Q: A proline sits beside an aspartate in a loop of this target, a cupin type-2 domain-containing protein from a Candidatus Rokubacteria bacterium. The starting design is a helical minibinder of 76 residues.

Target: MEERAMDELKVVRLDETEIVKFGPDAVYQLILGDDEGTTPIRTGIQTSQPGYVAPVHSHPYMEVLHILDGVAEAWLDGQEDRKVTLRKSDTIAIPPELPHSFRVVGDEVLRLLGTHASPKRIVNYKDGVKSDARGYRVLEP

Starting binder: SRELRRRIEALYRRVVEAIEEVETLEEWLALARVFVGARRLLELVRAGEGDEEEIERAYRELSAALEEYLREKRAR

Predicted starting complex, target first:
């Protein structure tokens, strides 16, 4: 079904994107998507310092993480003994509704490209973490 | 020493505050090594581990790096 054809290439320059802080040790830059939900998917880059651990969370849609630089460990909640190690060029797909987390491994900054199979950012946190109206983590003082 | 611990705690707090004022990825990356270093020093002093002279030297290096970053940002 073809509805509105894209009339031109869409270009996003990373150095012109907003920096959203996920705390002192991680930042996020949306590169595809908007607050109005006009795109079928959302993509962005998270840059995380050594020692960063993502809050346990899930999405009502599939999330795909691709490692651009650094090393991560990822796991499903309750299966930490079955964690996987992800290095540059590795990809993991996380099915809908599965709570999960990841951490930065080693001494290098982790950079990953995240894709949400959704026009809106929706994050369901396990433990007390809240989302703002745009679906970004609210930072505690 | 307790004075060294207090200085490292202050450094860590200052770096976190500087990160809150970051506006670009370039700024954030420039602070990255200072943040990681300050957190490591804080962990060492809270645990009572490590050689105090080496910790103090690292503290001075990290503090100087933070001041340089702040000068460059203000001069922007």
């Amino acid at each position: 079904m073809e509805e509105r054809a894209m009339d031109e290439l869409k270009v996003v320059r990373l150095d012109e994107t907003e920096i959203v802080k996920f705390g002192p040790d991680a930042v996020y830059q949306l590169i595809l998507g908007d607050d109005e939900g006009t795109t079928p998917i959302r993509t962005g880059i998270q840059t995380s310092q050594p020692g960063y651990v993502a809050p346990v969370h899930s999405h009502p849609y599939m999330e795909v993480l691709h490692i651009l630089d650094g090393v991560a460990e990822a796991w499903l909640d309750g299966q930490e003994d079955r964690k996987v190690t992800l290095r540059k060029s590795d990809t993991i797909a996380i099915p809908p509704e599965l709570p999960h987390s990841f951490r930065v491994v080693g001494d290098e900054v982790l950079r990953l490209l995240g894709t949400h199979a959704s026009p809106k950012r929706i994050v369901n946190y396990k433990d007390g973490v809240k989302s703002d109206a745009r679906g970004y983590r609210v930072l505690e003082p | 020493s307790r004075e060294l611990r207090r200085r490292i705690e202050a450094l860590y707090r200052r770096v976190v505050e500087a990160i809150e004022e970051v506006e670009t990825l370039e700024e954030w990356l420039a602070l990255a090594r200072v943040f990681v270093g300050a957190r490591r020093l804080l962990e060492l002093v809270r645990a009572g581990e490590g050689d105090e002279e080496e910790i103090e030297r690292a503290y001075r290096e990290l503090s100087a790096a933070l001041e340089e970053y702040l000068r460059e940002k203000r001069a922007r």

How is each variant judged?

A: Against the current lead, meaning the best design so far. Structures and outcomes alike come from prediction, and nothing is measured experimentally.

Q: What does L25G do? The binder's Leu25, in its second helix, rests against target Thr47.

A: The calculation disfavors it. No reliable bound structure emerges. Glycine probably both removes the nonpolar contact and loosens the helix.

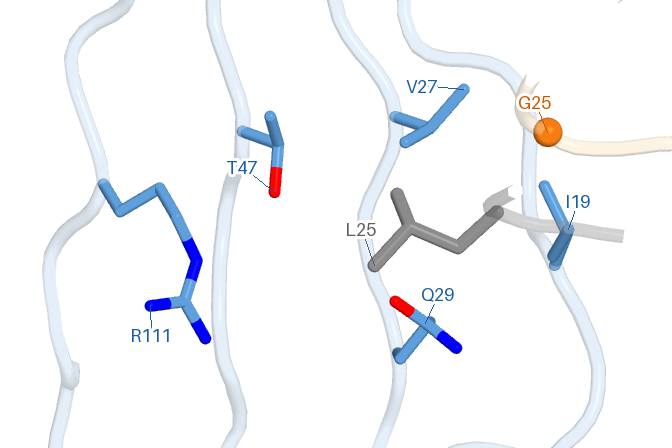
L25G near target Ile19, Val27, Gln29, Thr47 and Arg111, with the old side chain gray, the new one orange and target residues blue. The close-ups each come from a single predicted structure, whose polar contacts are dashed; only those that persist from model to model count as bonds in the text.

Q: And W28K+F35N? In the same helix, Trp28 lies across target Asp25, Ala26, Val27, Thr47, Ser48 and Gln49, while Phe35 meets Pro24, Asp25 and Gln49.

A: The predicted effect is negative, and the binder's placement becomes uncertain. Trading broad rings for polar side chains likely sacrifices buried surface, though neither swap can be blamed separately.

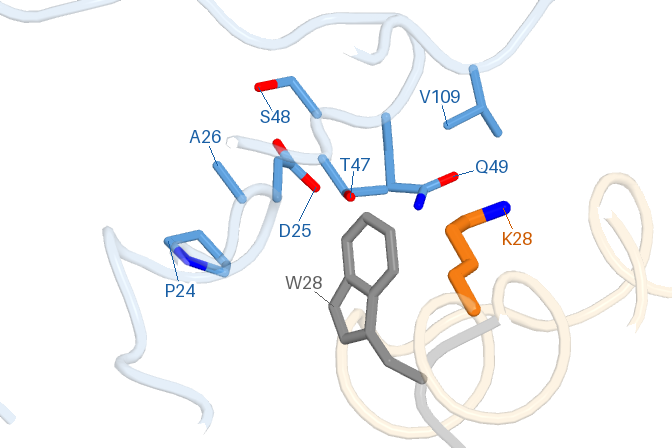
W28K with target Pro24, Asp25, Ala26, Thr47, Ser48, Gln49 and Val109.

Q: What about E21A? Glu21, in the binder's first helix, has no lasting contact with the target.

A: The calculation is indifferent, so the starting design stays. The variant's placement is uncertain, but the glutamate appears to contribute little.

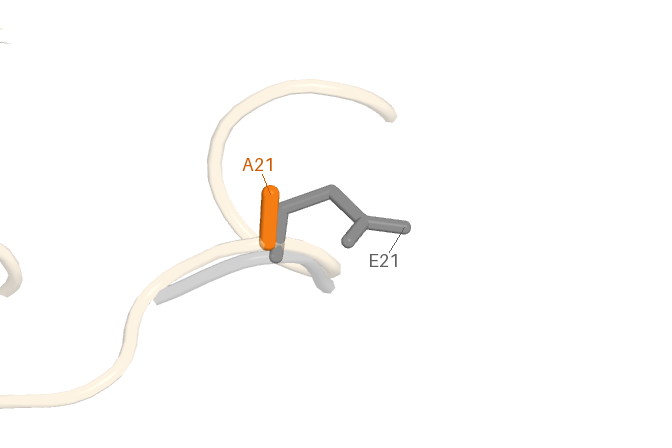
E21A, with no target residue near enough to draw.

Q: Binder Ile19, also in the first helix, touches target Pro24. How does I19L fare?

A: The predicted effect is neutral, and the swap is not kept. Leucine may offer the proline a similar nonpolar surface, although the modelled complex is too uncertain to show it.

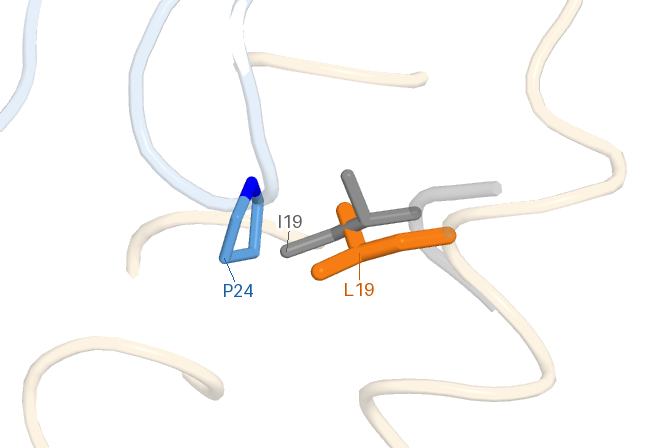
I19L beside target Pro24.

Q: And I19Q, at that same contact with Pro24?

A: This one is disfavored by the calculation. Again there is no dependable structure, but comparison with leucine suggests that a polar amide suits the proline ring less well than hydrocarbon does.

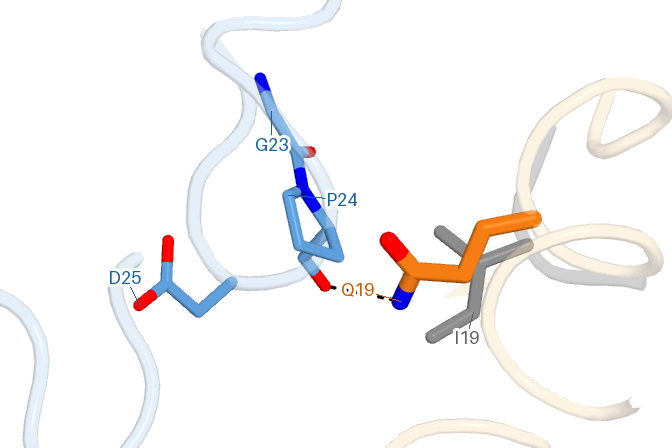
I19Q with target Gly23, Pro24 and Asp25.

Q: What happens with E23M+W28Y? Glu23, in the loop between the binder's first two helices, grazes target Ile19, and Trp28 covers the patch from Asp25 to Gln49 described earlier.

A: The calculation strongly favors the pair, which becomes the current lead. Met23 still only brushes Ile19. Tyr28 lies against Val27 and Gln49 and hydrogen-bonds to the backbone of Pro24 and Ala26. A ring that also satisfies backbone polar groups is a plausible explanation, but this variant alone cannot divide the credit.

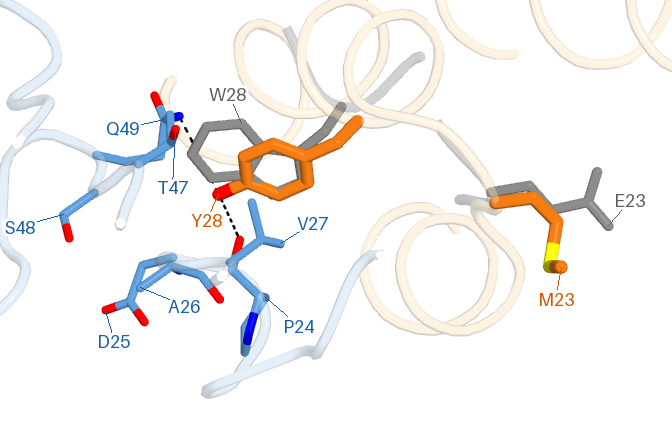
W28Y+E23M with target Pro24, Asp25, Ala26, Val27, Thr47, Ser48 and Gln49.

Q: Arg39, in the binder's second helix, forms a salt bridge with target Asp25. What does R39Y do?

A: Its predicted effect is strongly negative. The binder has no trustworthy placement, presumably because tyrosine cannot supply the positive charge that pairs with the aspartate.

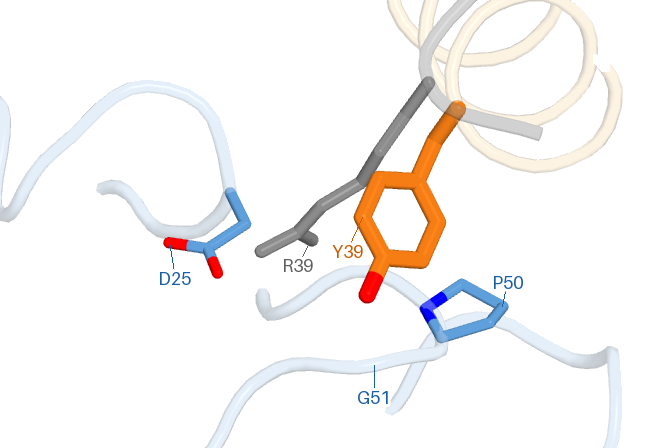
R39Y with target Asp25, Pro50 and Gly51.

Q: How about L25N, where the leucine meets target Thr47?

A: It is heavily disfavored, with no convincing complex predicted. Asparagine is near leucine in size, but it is polar and a poorer helix former, and either could matter.

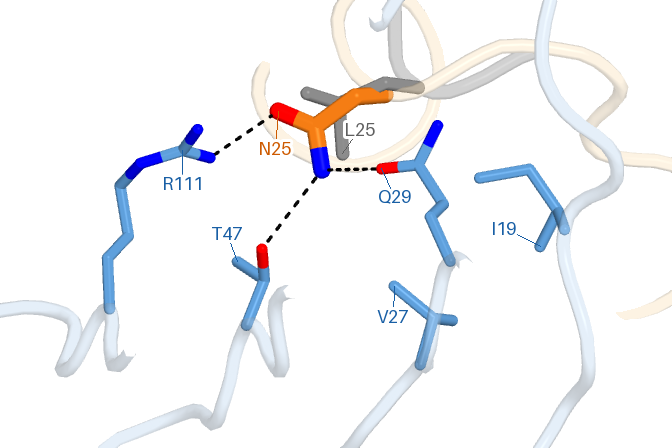
L25N among target Ile19, Val27, Gln29, Thr47 and Arg111.

Q: And T24N? Thr24, in the binder's loop, only skims target Ile19.

A: The calculation sees essentially no difference, and the current lead stands. Asn24 skims the same residue, while binder Leu25 gains a contact with it. Position 24 seems peripheral enough to accept either small polar residue.

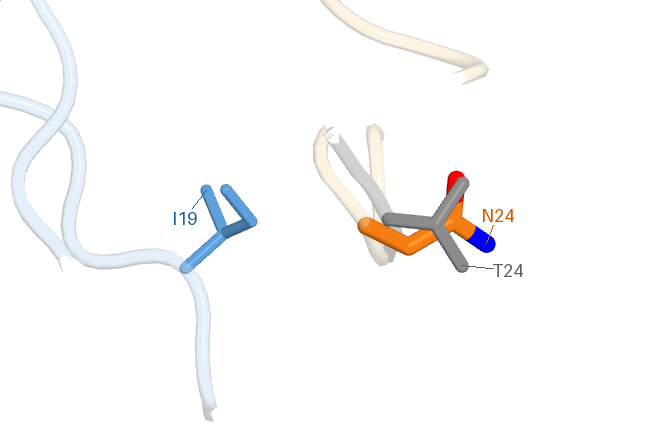
T24N beside target Ile19.

Q: What does L25Y make of the leucine's contact with Thr47?

A: A large negative effect is predicted, and the binding arrangement is unresolved. A rigid ring may be too bulky here. Together with glycine and asparagine, it suggests a need for a medium-sized aliphatic side chain.

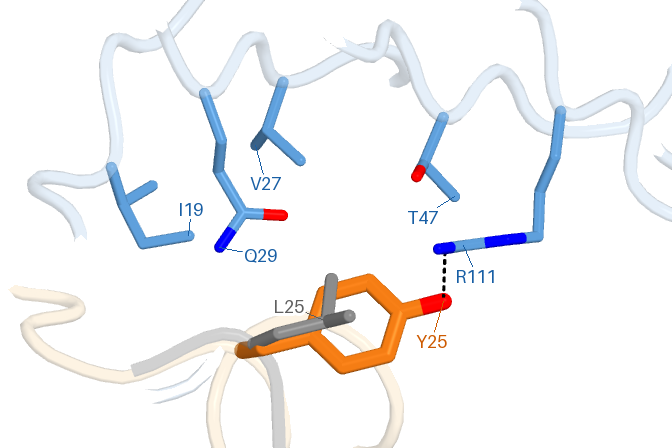
L25Y among target Ile19, Val27, Gln29, Thr47 and Arg111.

Q: Binder Tyr28 bonds to the backbone of target Pro24 and Ala26 and leans on Val27 and Gln49. What about Y28F?

A: The calculation strongly disfavors it. Phe28 contacts Asp25, Ala26, Val27, Thr47 and Gln49, but the hydrogen bonds vanish. Binder Val16 also loses Pro24, and Ala32 and Val36 lose Gln49. Since only the hydroxyl is removed, that group probably helps seat the wider interface.

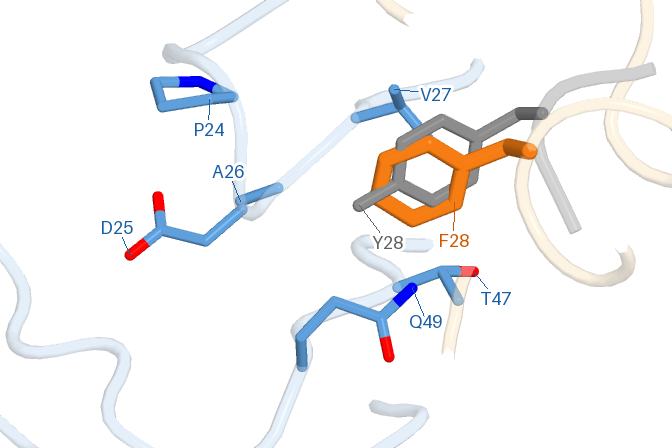
Y28F with target Pro24, Asp25, Ala26, Val27, Thr47 and Gln49.

Q: And Y28H, replacing that same backbone-bonded tyrosine?

A: The predicted effect is sharply negative. His28 touches Ala26, Val27 and Gln49 and hydrogen-bonds to Gln49, but the backbone bonds go, as does binder Val16's contact with Pro24. The shorter side chain likely cannot reach where the hydroxyl does.

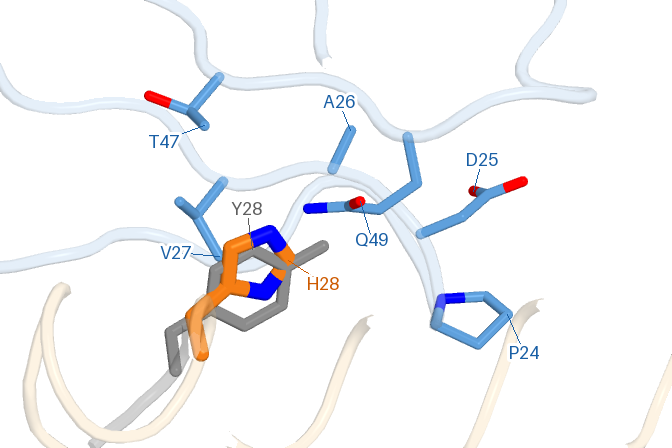
Y28H with target Pro24, Asp25, Ala26, Val27, Thr47 and Gln49.

Q: Val22, in the binder's loop, makes a backbone hydrogen bond with target Lys21. How does V22H fare?

A: It is strongly disfavored, and no firm placement is found. The contacts don't explain this, since histidine has the same backbone. Perhaps its ring disturbs the loop's shape.

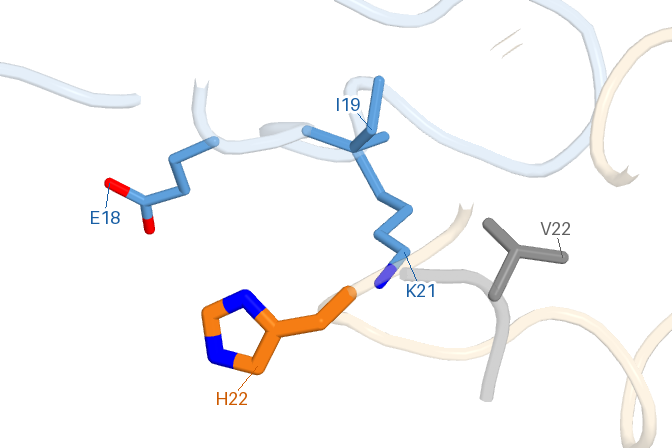
V22H laid onto the earlier design's pose, with target Glu18, Ile19 and Lys21.

Q: What about L25F+Y28D? Leu25 meets target Thr47, and Tyr28 holds the backbone of Pro24 and Ala26 while touching Val27 and Gln49.

A: The calculation disfavors this by a wide margin and yields no reliable complex. Phenylalanine may crowd position 25, while aspartate removes the ring and brings negative charge near target Asp25. Their shares cannot be separated.

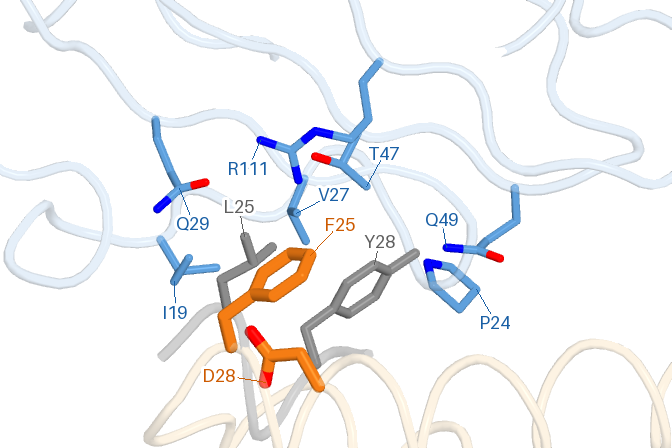
L25F+Y28D laid onto the earlier design's pose, with target Ile19, Pro24, Val27, Gln29, Thr47, Gln49 and Arg111.

Q: In the current lead, Phe35 lies against target Pro24 and Asp25. What does F35Y do?

A: The predicted effect is positive, making this the current lead. Tyr35 keeps those contacts and adds a hydrogen bond to Asp25. The likely benefit is a polar partner for the aspartate at no cost in ring contact.

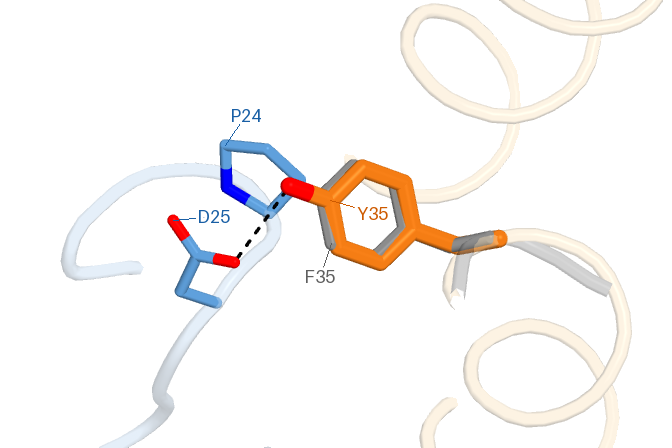
F35Y beside target Pro24 and Asp25.

Q: And R39E? Arg39 now has its salt bridge to target Asp25 and a hydrogen bond to the Pro50 backbone.

A: The swap is disfavored. Glu39 makes no persistent contact, and binder Tyr28 and Tyr35 lose hydrogen bonds to Asp25, the former to its backbone. As with tyrosine here, the missing positive charge is the likely cause, and glutamate may add repulsion.

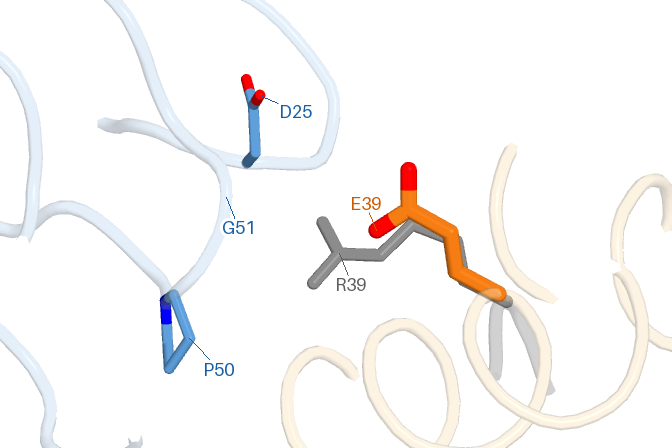
R39E with target Asp25, Pro50 and Gly51.

Q: Ala32, in the binder's second helix, touches target Gln49. How does A32S fare?

A: The calculation favors it, and it is carried forward. Ser32 hydrogen-bonds to Gln49, while Tyr28 gains contact with Thr47, Tyr35 with Gln49, and Val36 with Pro50. A small hydroxyl seems to satisfy the glutamine's amide and let the helix settle closer.

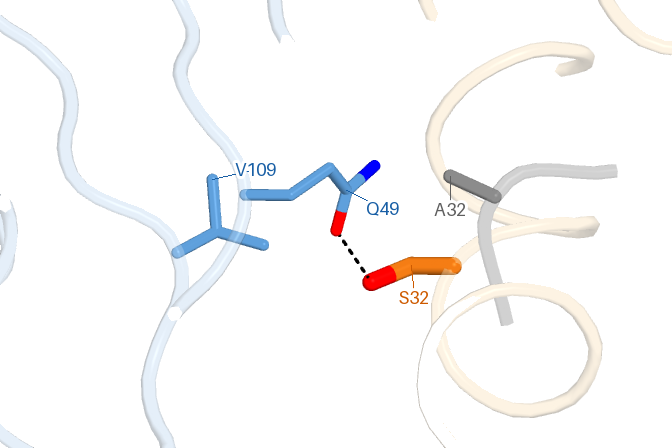
A32S with target Gln49 and Val109.

Q: What about I8V+M23E? Ile8, in the binder's first helix, has no regular target contact, and Met23 grazes target Ile19.

A: The predicted effect is negligible, so neither is kept. Val8 stays out of the interface, and Glu23 grazes Ile19 too. Unless the swaps offset each other, this suggests that the earlier gain from E23M+W28Y comes mainly from the tyrosine.

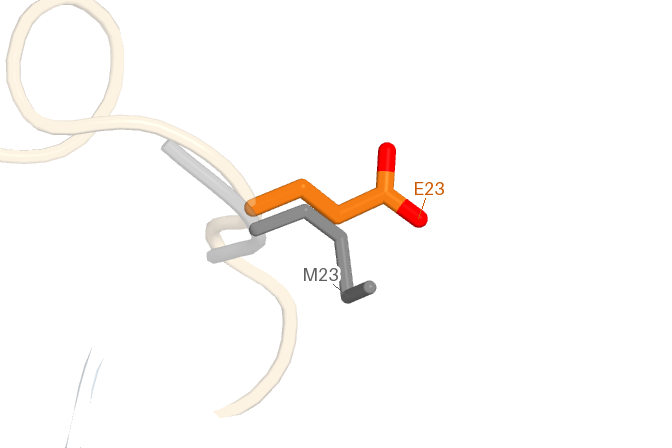
M23E, with no target residue near enough to draw.

Q: Which design is best overall?

A: The one carrying E23M+W28Y+A32S+F35Y. The calculation strongly favors it over the start and models its interface with confidence.

Final binder: SRELRRRIEALYRRVVEAIEEVMTLEEYLALSRVYVGARRLLELVRAGEGDEEEIERAYRELSAALEEYLREKRAR

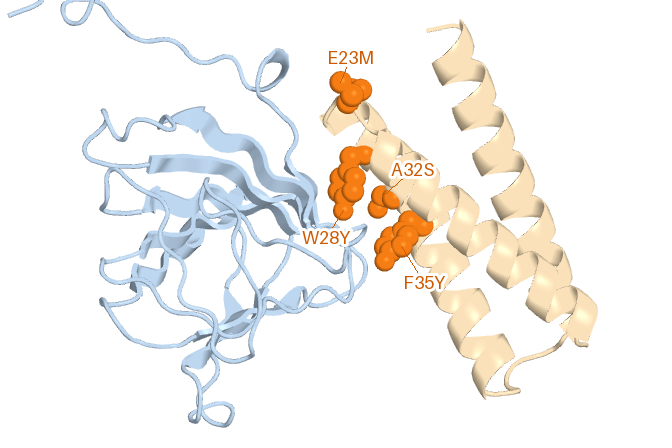
The whole final complex, with the target pale blue, the binder pale orange and side chains that differ from the start as orange spheres.

Q: What does this target want from a binder?

A: The predictions favor a helix face that combines close contact with well-placed hydrogen bonds. Tyrosine at binder position 28 lies over Ala26, Val27, Thr47 and Gln49 and bonds to Gln49 and the backbone from Pro24 to Ala26. Tyrosine at 35 and arginine at 39 engage target Asp25, and serine at 32 pairs with Gln49.

Around these, the predictions favor leucine at 25 against Thr47, a nonpolar residue at 19 against Pro24, and valine at 22, where the binder's backbone joins that of Glu20 in bonding to target Lys21. Binder Val16, Leu29 and Val36 meet Pro24, Val109 and Pro50 respectively, though no variant tests them. Binder positions 8, 21, 23 and 24 appear tolerant of the swaps tried.

The changes to avoid, by these predictions, are losing the hydroxyl or its reach at 28, removing the positive charge at 39, putting glycine, asparagine or a bulky ring at 25, and placing glutamine at 19 or histidine at 22.